The target is a DUF370 domain-containing protein from Clostridia.

Target sequence: MDLLHIGGDAMVDIGEVIAIVSRDTAMRSRDTRRAIDAAIGSGRIRSISDAPEKSYVLMERNGALTVWSSPIAAETLLKRAAGRVCALNE

Starting minibinder: MWRRRRFRLTDGSILDIYSNDDGTFILEFRDDGRVRVRVESDDLFEAMYRVRRERRRRGIPVNSIEFLDDDSPIPNVTVQ

In silico complex, binder last:
């Protein structure tokens, strides 16, 4: 089990991460904005901190979809996850 | 009209997201050029979750991470 720090005190299992979405994509893409709005409307969004979000982390947690609003840039989270995933897969 | 976004996952597999103007999504997960999982839904994030659940159920590796960084591609694709 590899842990990924997604901001504040939040550590998540990399194996539970579905996708990482940048704030820029969420702002530019109608489809992505609508998906985030749907997650808010269904109560699936969790905020990590009061800081403005830079990414959204889609998680499968307890057999359900959860979306974390993270203050860490999506590219940074991806680099953290990719390094850990590569080490485990070999 | 359908638009396609193609994402390469960290393990080299591909997720194609087809978006229709009517709000319908079709997701196709591919490895080795073959579609392994196909989901239709009107909720994009729920659809992505369903693809991952089906991969897990079928024993397809799920330790890849999808990076949704691109905007929709130019719409010129017809989806079955």
């Amino acid at each position: 089990m590899d842990l990924l720090h997604i901001g504040g005190d939040a550590m998540v299992d990399i194996g539970e991460v579905i996708a990482i979405v940048s704030r820029d994509t969420a702002m530019r893409s109608r489809d992505t904005r609508r998906a985030i709005d749907a997650a808010i409307g269904s109560g699936r969004i969790r905020s990590i901190s009061d800081a403005p979000e830079k990414s959204y982390v889609l998680m499968e947690r307890n057999g359900a979809l959860t979306v974390w609003s993270s203050p860490i840039a999506a590219e940074t989270l991806l680099k953290r996850a990719a390094g850990r995933v590569c080490a485990l897969n070999e | 009209m359908w638009r396609r976004r193609r994402f390469r996952l960290t393990d080299g597999s591909i997720l194609d997201i087809y978006s229709n103007d009517d709000g319908t999504f079709i997701l196709e997960f591919r490895d080795d050029g073959r579609v392994r999982v196909r989901v239709e839904s009107d909720d994009l994030f729920e659809a992505m979750y369903r693809v991952r659940r089906e991969r897990r159920r079928r024993g397809i590796p799920v330790n890849s991470i999808e990076f949704l960084d691109d905007d929709s591609p130019i719409p010129n694709v017809t989806v079955q």

Every structure and every verdict on binding here comes from computation, with no experimental measurement behind it.

The first mutant changes F to L at position 25, on the binder's third strand, where the ring rests against target D31 and R34. Is it predicted to bind less or more avidly than the starting design? More avidly, and it becomes the current lead. L25 keeps only the D31 contact. Binder F45 gains target T32, while binder R3 loses its salt bridge to target D31 and binder L44 leaves target A35. A smaller nonpolar side chain may let this target helix settle more comfortably.

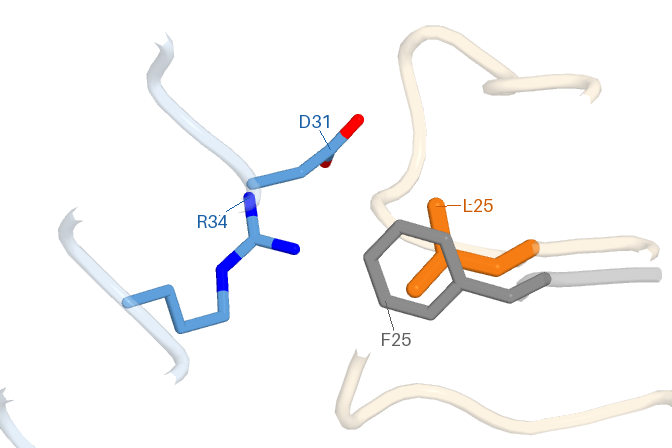
F to L at position 25, with the old side chain in gray, the new one in orange, and target D31 and R34 in blue. Throughout, dashed lines are the polar contacts of just the one model drawn; some don't hold up in repeat predictions, and the text doesn't count them.

Binder L25 now lies against target D31. Does L to Y at position 25 bind less well than the current lead in the model? Yes, less well, so L stays. The tyrosine touches D31 and hydrogen-bonds to it, but the binder moves and its F45 loses target V21 and T32. Both aromatics trail leucine, which suggests that a ring fits awkwardly here.

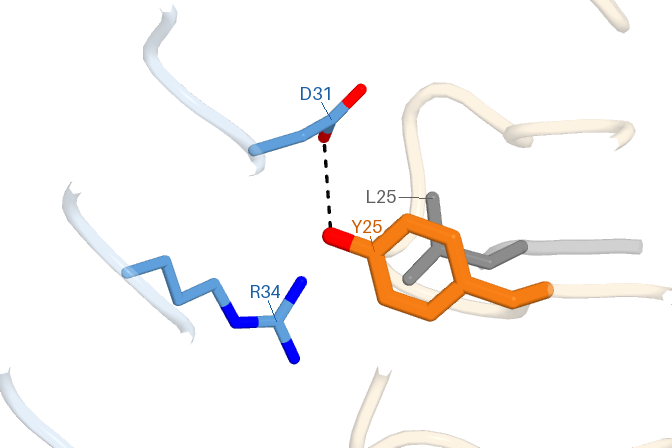
L to Y at position 25, beside target D31 and R34.

On the binder's helix, L44 touches target D31, while E46 forms a salt bridge with target R44 and meets target L65. Which way does predicted affinity move with L to E at position 44 plus E to K at position 46? Sharply downward. The binder sits differently, with E44 hydrogen-bonded to target T32 and K46 only grazing target R44 and L65. Each substitution brings like charges together, so either could be responsible.

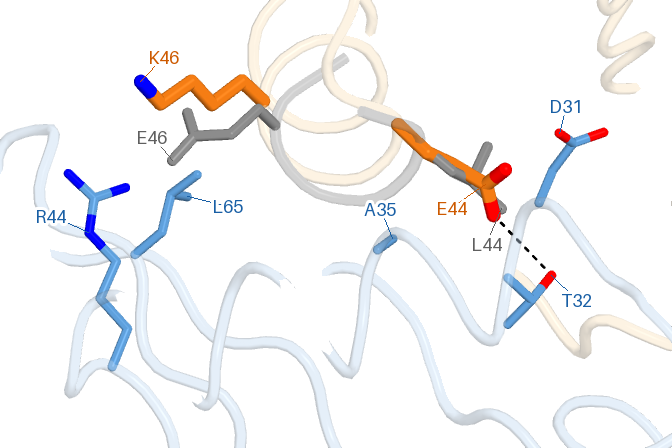
L to E at position 44 and E to K at position 46, with target D31, T32, A35, R44 and L65.

Taken alone, L to G at position 44 removes a side chain that meets target D31. Should we expect less or more avid binding than with the current lead? Far less avid, and the model finds no reliable placement for the binder. Glycine offers no side chain for packing and tends to loosen helices, and both effects may matter.

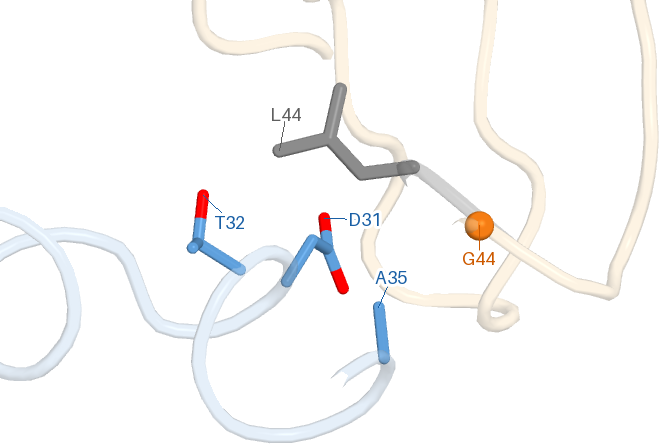
L to G at position 44, near target D31, T32 and A35.

Further along the helix, binder Y49 contacts target I18, E60, A64 and L65 and hydrogen-bonds to the backbone of target G63. Does Y to L at position 49 weaken predicted binding? No, it binds about as well, and the lead is unchanged. L49 retains I18 and E60, while binder F45 picks up L65 and binder R53 bonds to the G63 backbone. These neighbours may make up for the missing ring and hydroxyl.

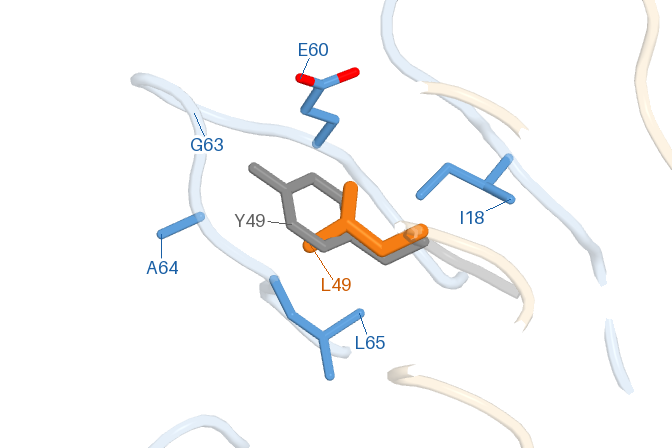
Y to L at position 49, among target I18, E60, G63, A64 and L65.

In the loop after the helix, binder F67 leans on target I20 and L78. Where does computed affinity go with F to E at position 67? Essentially nowhere, so F is kept. E67 lies against target L78 and A87, and its methylene groups may replace enough of the ring's packing.

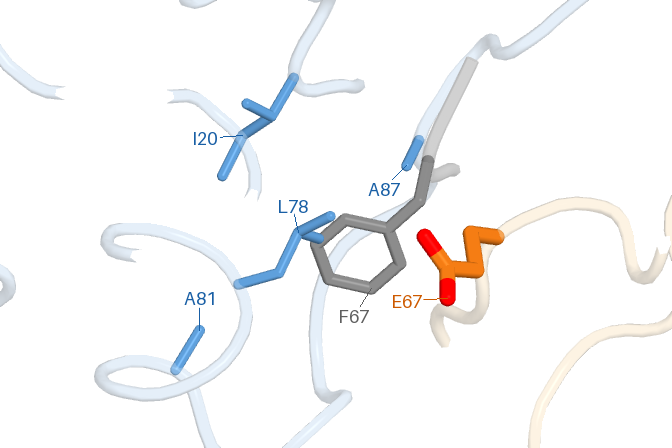
F to E at position 67, with target I20, L78, A81 and A87.

The substitution Y to I at position 49 replaces the ring that reaches target I18, E60, G63, A64 and L65. Is the modelled binding less or more avid? About equally avid, and the lead stands. I49 touches E60, G63 and L65, and binder F45 again gains L65. Binder E46 loses its salt bridge to target R44, hinting that this pair is dispensable.

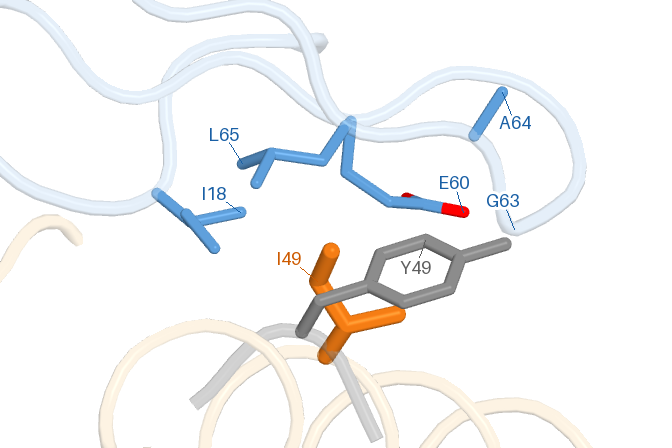
Y to I at position 49, among target I18, E60, G63, A64 and L65.

Binder M48, in the helix, brushes target I18, A19 and L58, while loop residue D70 touches target T25 and R28, with a backbone hydrogen bond to T25. Is a mutant with M to P at position 48 and D to N at position 70 predicted to bind less well? Yes, far less well, and no dependable complex emerges. Proline disrupting the helix is the likelier cause, although neither substitution is tested alone.

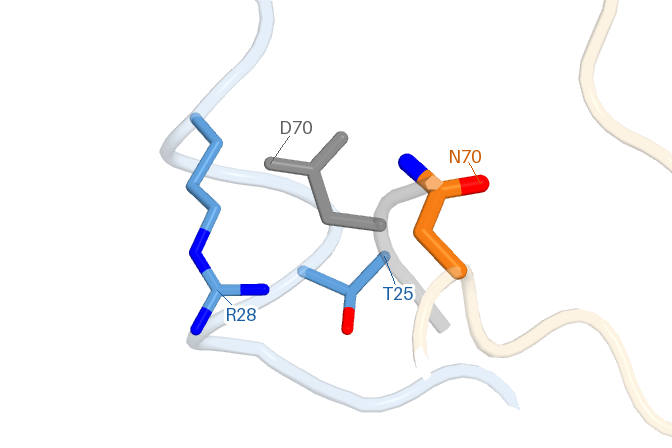
D to N at position 70, beside target T25 and R28.

Binder D69 makes only glancing contact with target S22 and T25. In which direction does D to L at position 69 send predicted affinity? It stays about level, and D remains. L69 makes a backbone hydrogen bond to T25, which needs no particular side chain and may explain the tolerance.

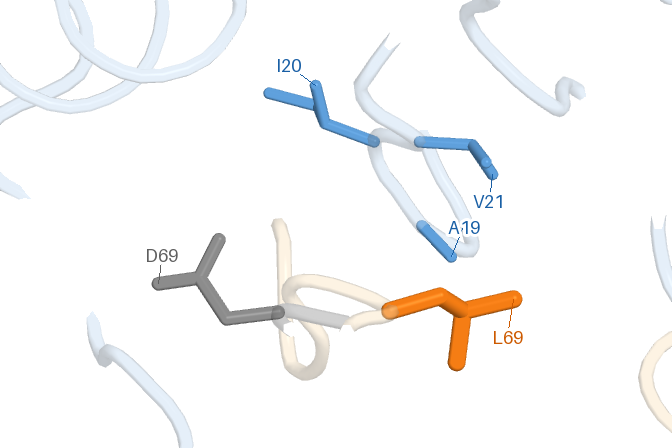
D to L at position 69, with the old binder overlaid on the new pose, near target A19, I20 and V21.

With L to S at position 44, a small polar residue replaces the leucine next to target D31. Does the model have this mutant binding less or more avidly? Far less avidly, with no trustworthy pose to inspect. Glycine, serine and the glutamate-containing pair all fare badly, so nonpolar bulk seems important here, perhaps for the binder's own fold as well as the interface.

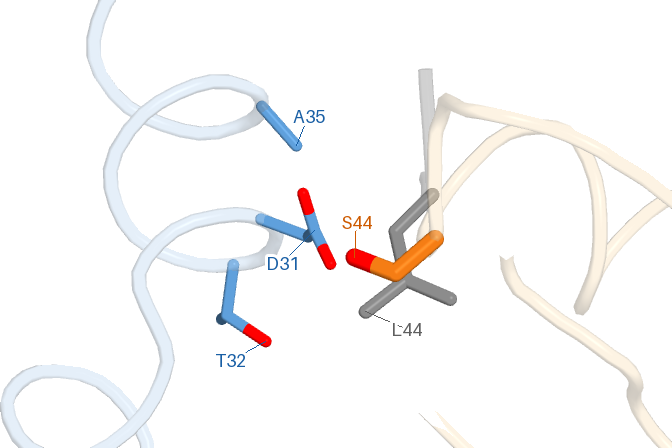
L to S at position 44, near target D31, T32 and A35.

Binder L25 touches target D31, and binder R56 forms a salt bridge with target E60 and a hydrogen bond to the target's G15 backbone. Does L to A at position 25 with R to A at position 56 reduce computed binding? Yes, greatly. Neither alanine holds on to the target, the binder repositions, and its Y49 loses target G63 and A64, though its D21 gains a salt bridge to target R30. Shortening two separate supports probably unsettles the interface, but their shares of the loss are unknown.

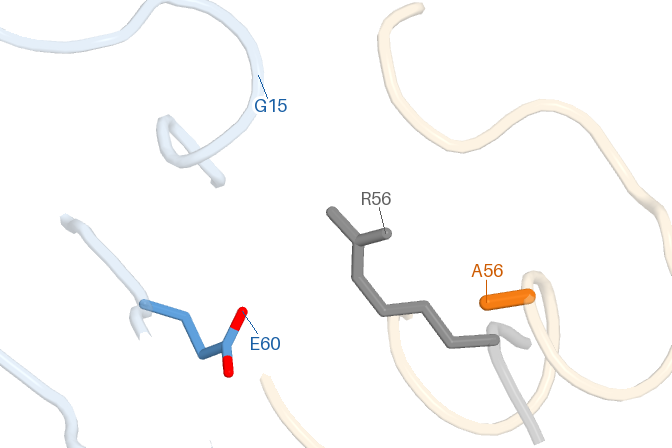
R to A at position 56, with target G15 and E60.

In the binder's loop, S64 just reaches target V17, and E66 pairs its backbone with those of target I18 and I20. Which way does expected affinity move with S to D at position 64 and E to V at position 66? Strongly upward, and this mutant, which also carries L25, becomes the current lead. V66 keeps the backbone pairing, and D64 lightly touches target V17, I18, R84 and C86. Binder R8, L68 and D69 gain contacts with target N89, A19 and T25, respectively. Valine favors an extended backbone and may steady the pairing, while aspartate may be drawn to target R84. Neither substitution can be credited alone.

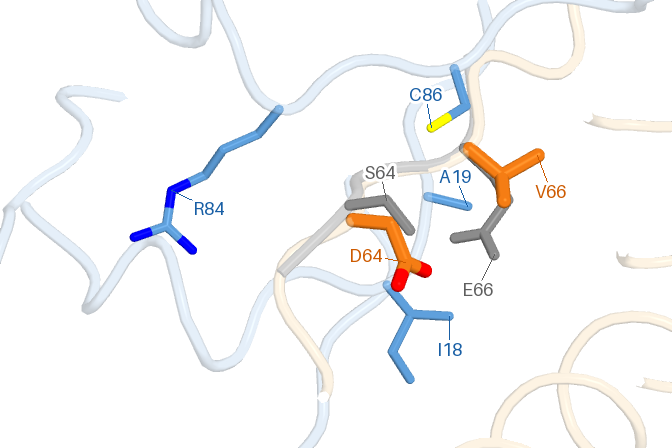
S to D at position 64 and E to V at position 66, with target I18, A19, R84 and C86.

Binder D11 sits in another loop and has no lasting contact with the target. Does D to S at position 11 bind less well than the new lead in the prediction? Yes, less well, so D stays. S11 is no more engaged, while contacts rearrange around binder L68 and D69, and binder R56 loses its packing against target E60. The contacts offer no clear explanation for the drop.

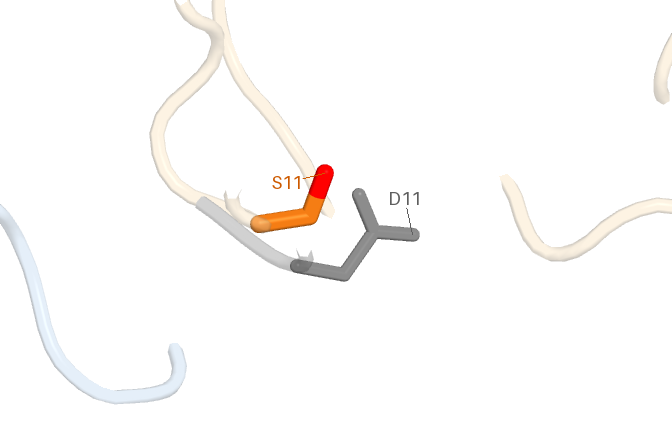
D to S at position 11, with the old binder overlaid on the new pose and no target residue near enough to draw.

In this lead, binder Y49 still meets target I18, E60, A64 and L65 and bonds to the G63 backbone. Is Y to L at position 49 now predicted to bind less or more avidly? About equally, and Y is retained. L49 covers I18, E60 and L65, and binder F45 also reaches L65. The tyrosine's hydrogen bond again looks optional.

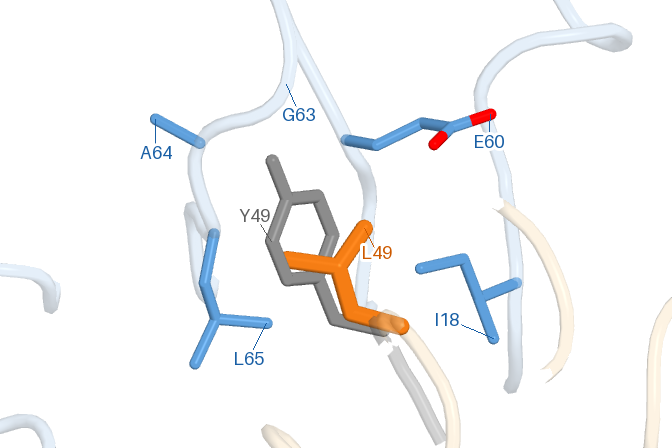
Y to L at position 49, beside target I18, E60, G63, A64 and L65.

The substitution Y to W at position 49 enlarges the ring on that same patch around target I18, E60 and L65. Does modelled binding suffer? No, it is about as good, and the lead stays. W49 touches all three, so the site appears to accept large hydrophobic side chains of several shapes.

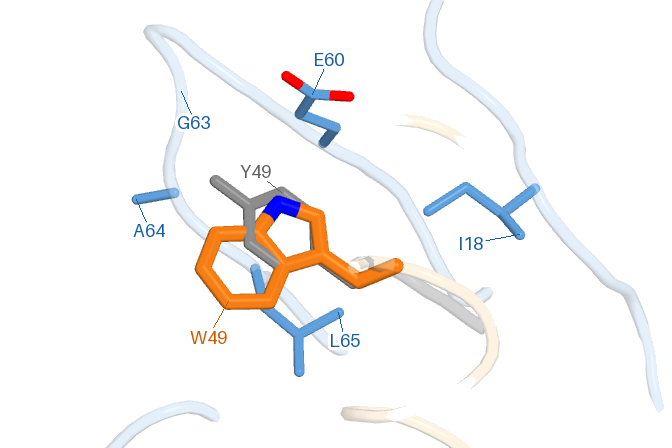
Y to W at position 49, among target I18, E60, G63, A64 and L65.

Binder F45 nestles among target T32, A35, I36, L58 and V67. Where does predicted affinity go with F to W at position 45? Steeply downward, so F is kept. W45 touches the same residues, so the contacts alone do not explain the loss. This mostly nonpolar pocket may fit a phenyl ring closely and accept the larger indole only with strain.

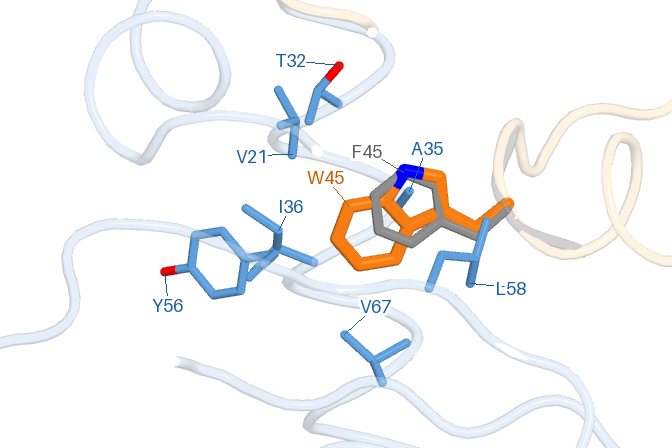
F to W at position 45, with target V21, T32, A35, I36, Y56, L58 and V67.

Binder F67 now rests on target L78 and A87 and pairs its backbone with target C86, while binder I74 has no regular partner on the target. With F to L at position 67 and I to E at position 74, is computed binding less or more avid? Much the same, and neither is adopted. L67 preserves those contacts and E74 stays unengaged. As with the earlier glutamate, position 67 seems not to need a ring.

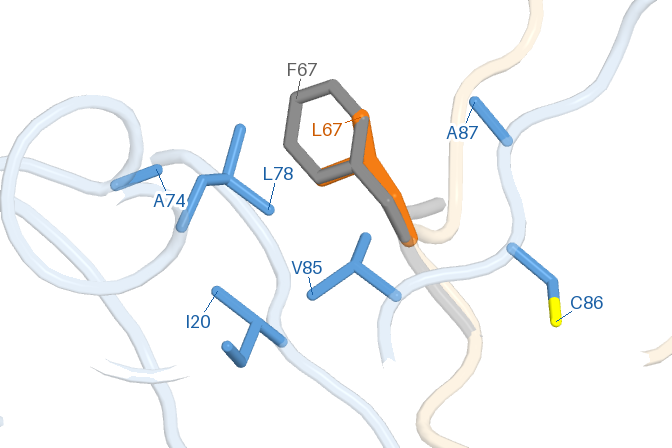
F to L at position 67, with target I20, A74, L78, V85, C86 and A87.

On the binder's first strand, R6 shares a backbone hydrogen bond with target N89. Is R to A at position 6 expected to bind less well? No, about as well, leaving the lead in place. A6 keeps that bond, presumably because only the main chain is involved. Elsewhere, binder D69 loses hydrogen bonds to target S22 and T25, while binder D70 gains one to target S29.

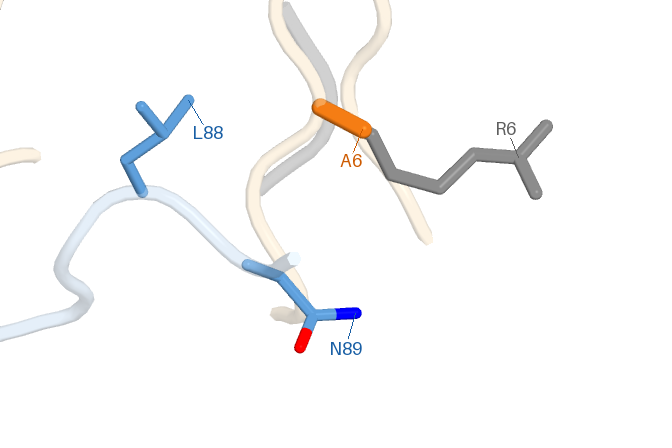
R to A at position 6, beside target L88 and N89.

The best design overall carries F to L at position 25, S to D at position 64 and E to V at position 66. It is predicted to bind far better than the starting design, with a confidently modelled interface.

Final sequence: MWRRRRFRLTDGSILDIYSNDDGTLILEFRDDGRVRVRVESDDLFEAMYRVRRERRRRGIPVNDIVFLDDDSPIPNVTVQ

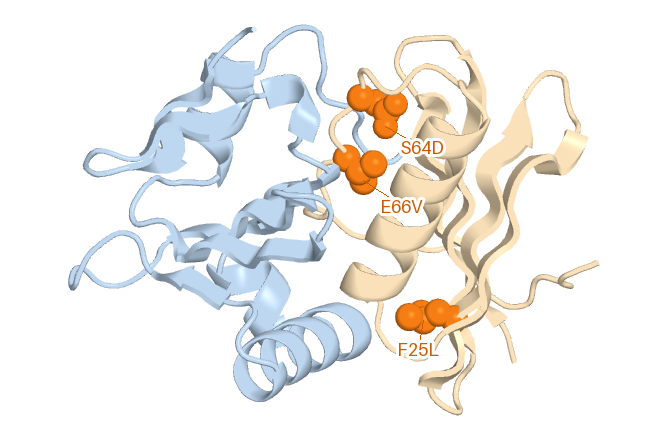
The whole final complex, with the target in pale blue, the binder in pale orange, and side chains that differ from the start as orange spheres.

For this target, the predictions favor a binder helix with well-fitted nonpolar side chains: F at position 45 in the pocket around target I36, L58 and V67, and L at position 44 beside target D31. On the nearby strand, position 25 prefers L to an aromatic ring. Binder M48, R52 and R56 cover the region around target I18 and E60, though their individual worth is untested. The binder's loop pairs its backbone with target I18, I20, R84 and C86, and does best with D64 and V66 together.

The predictions leave room at binder position 49, where Y, L, I and W perform alike, and tolerate the substitutions tried at positions 6, 67, 69 and 74. They disfavor W at 45, G or S at 44, and S at 11, even though that position lies away from the interface. On the less certain evidence of paired substitutions, they also argue against proline in the helix, like charges facing target D31 and R44, and trimming positions 25 and 56 to alanine together.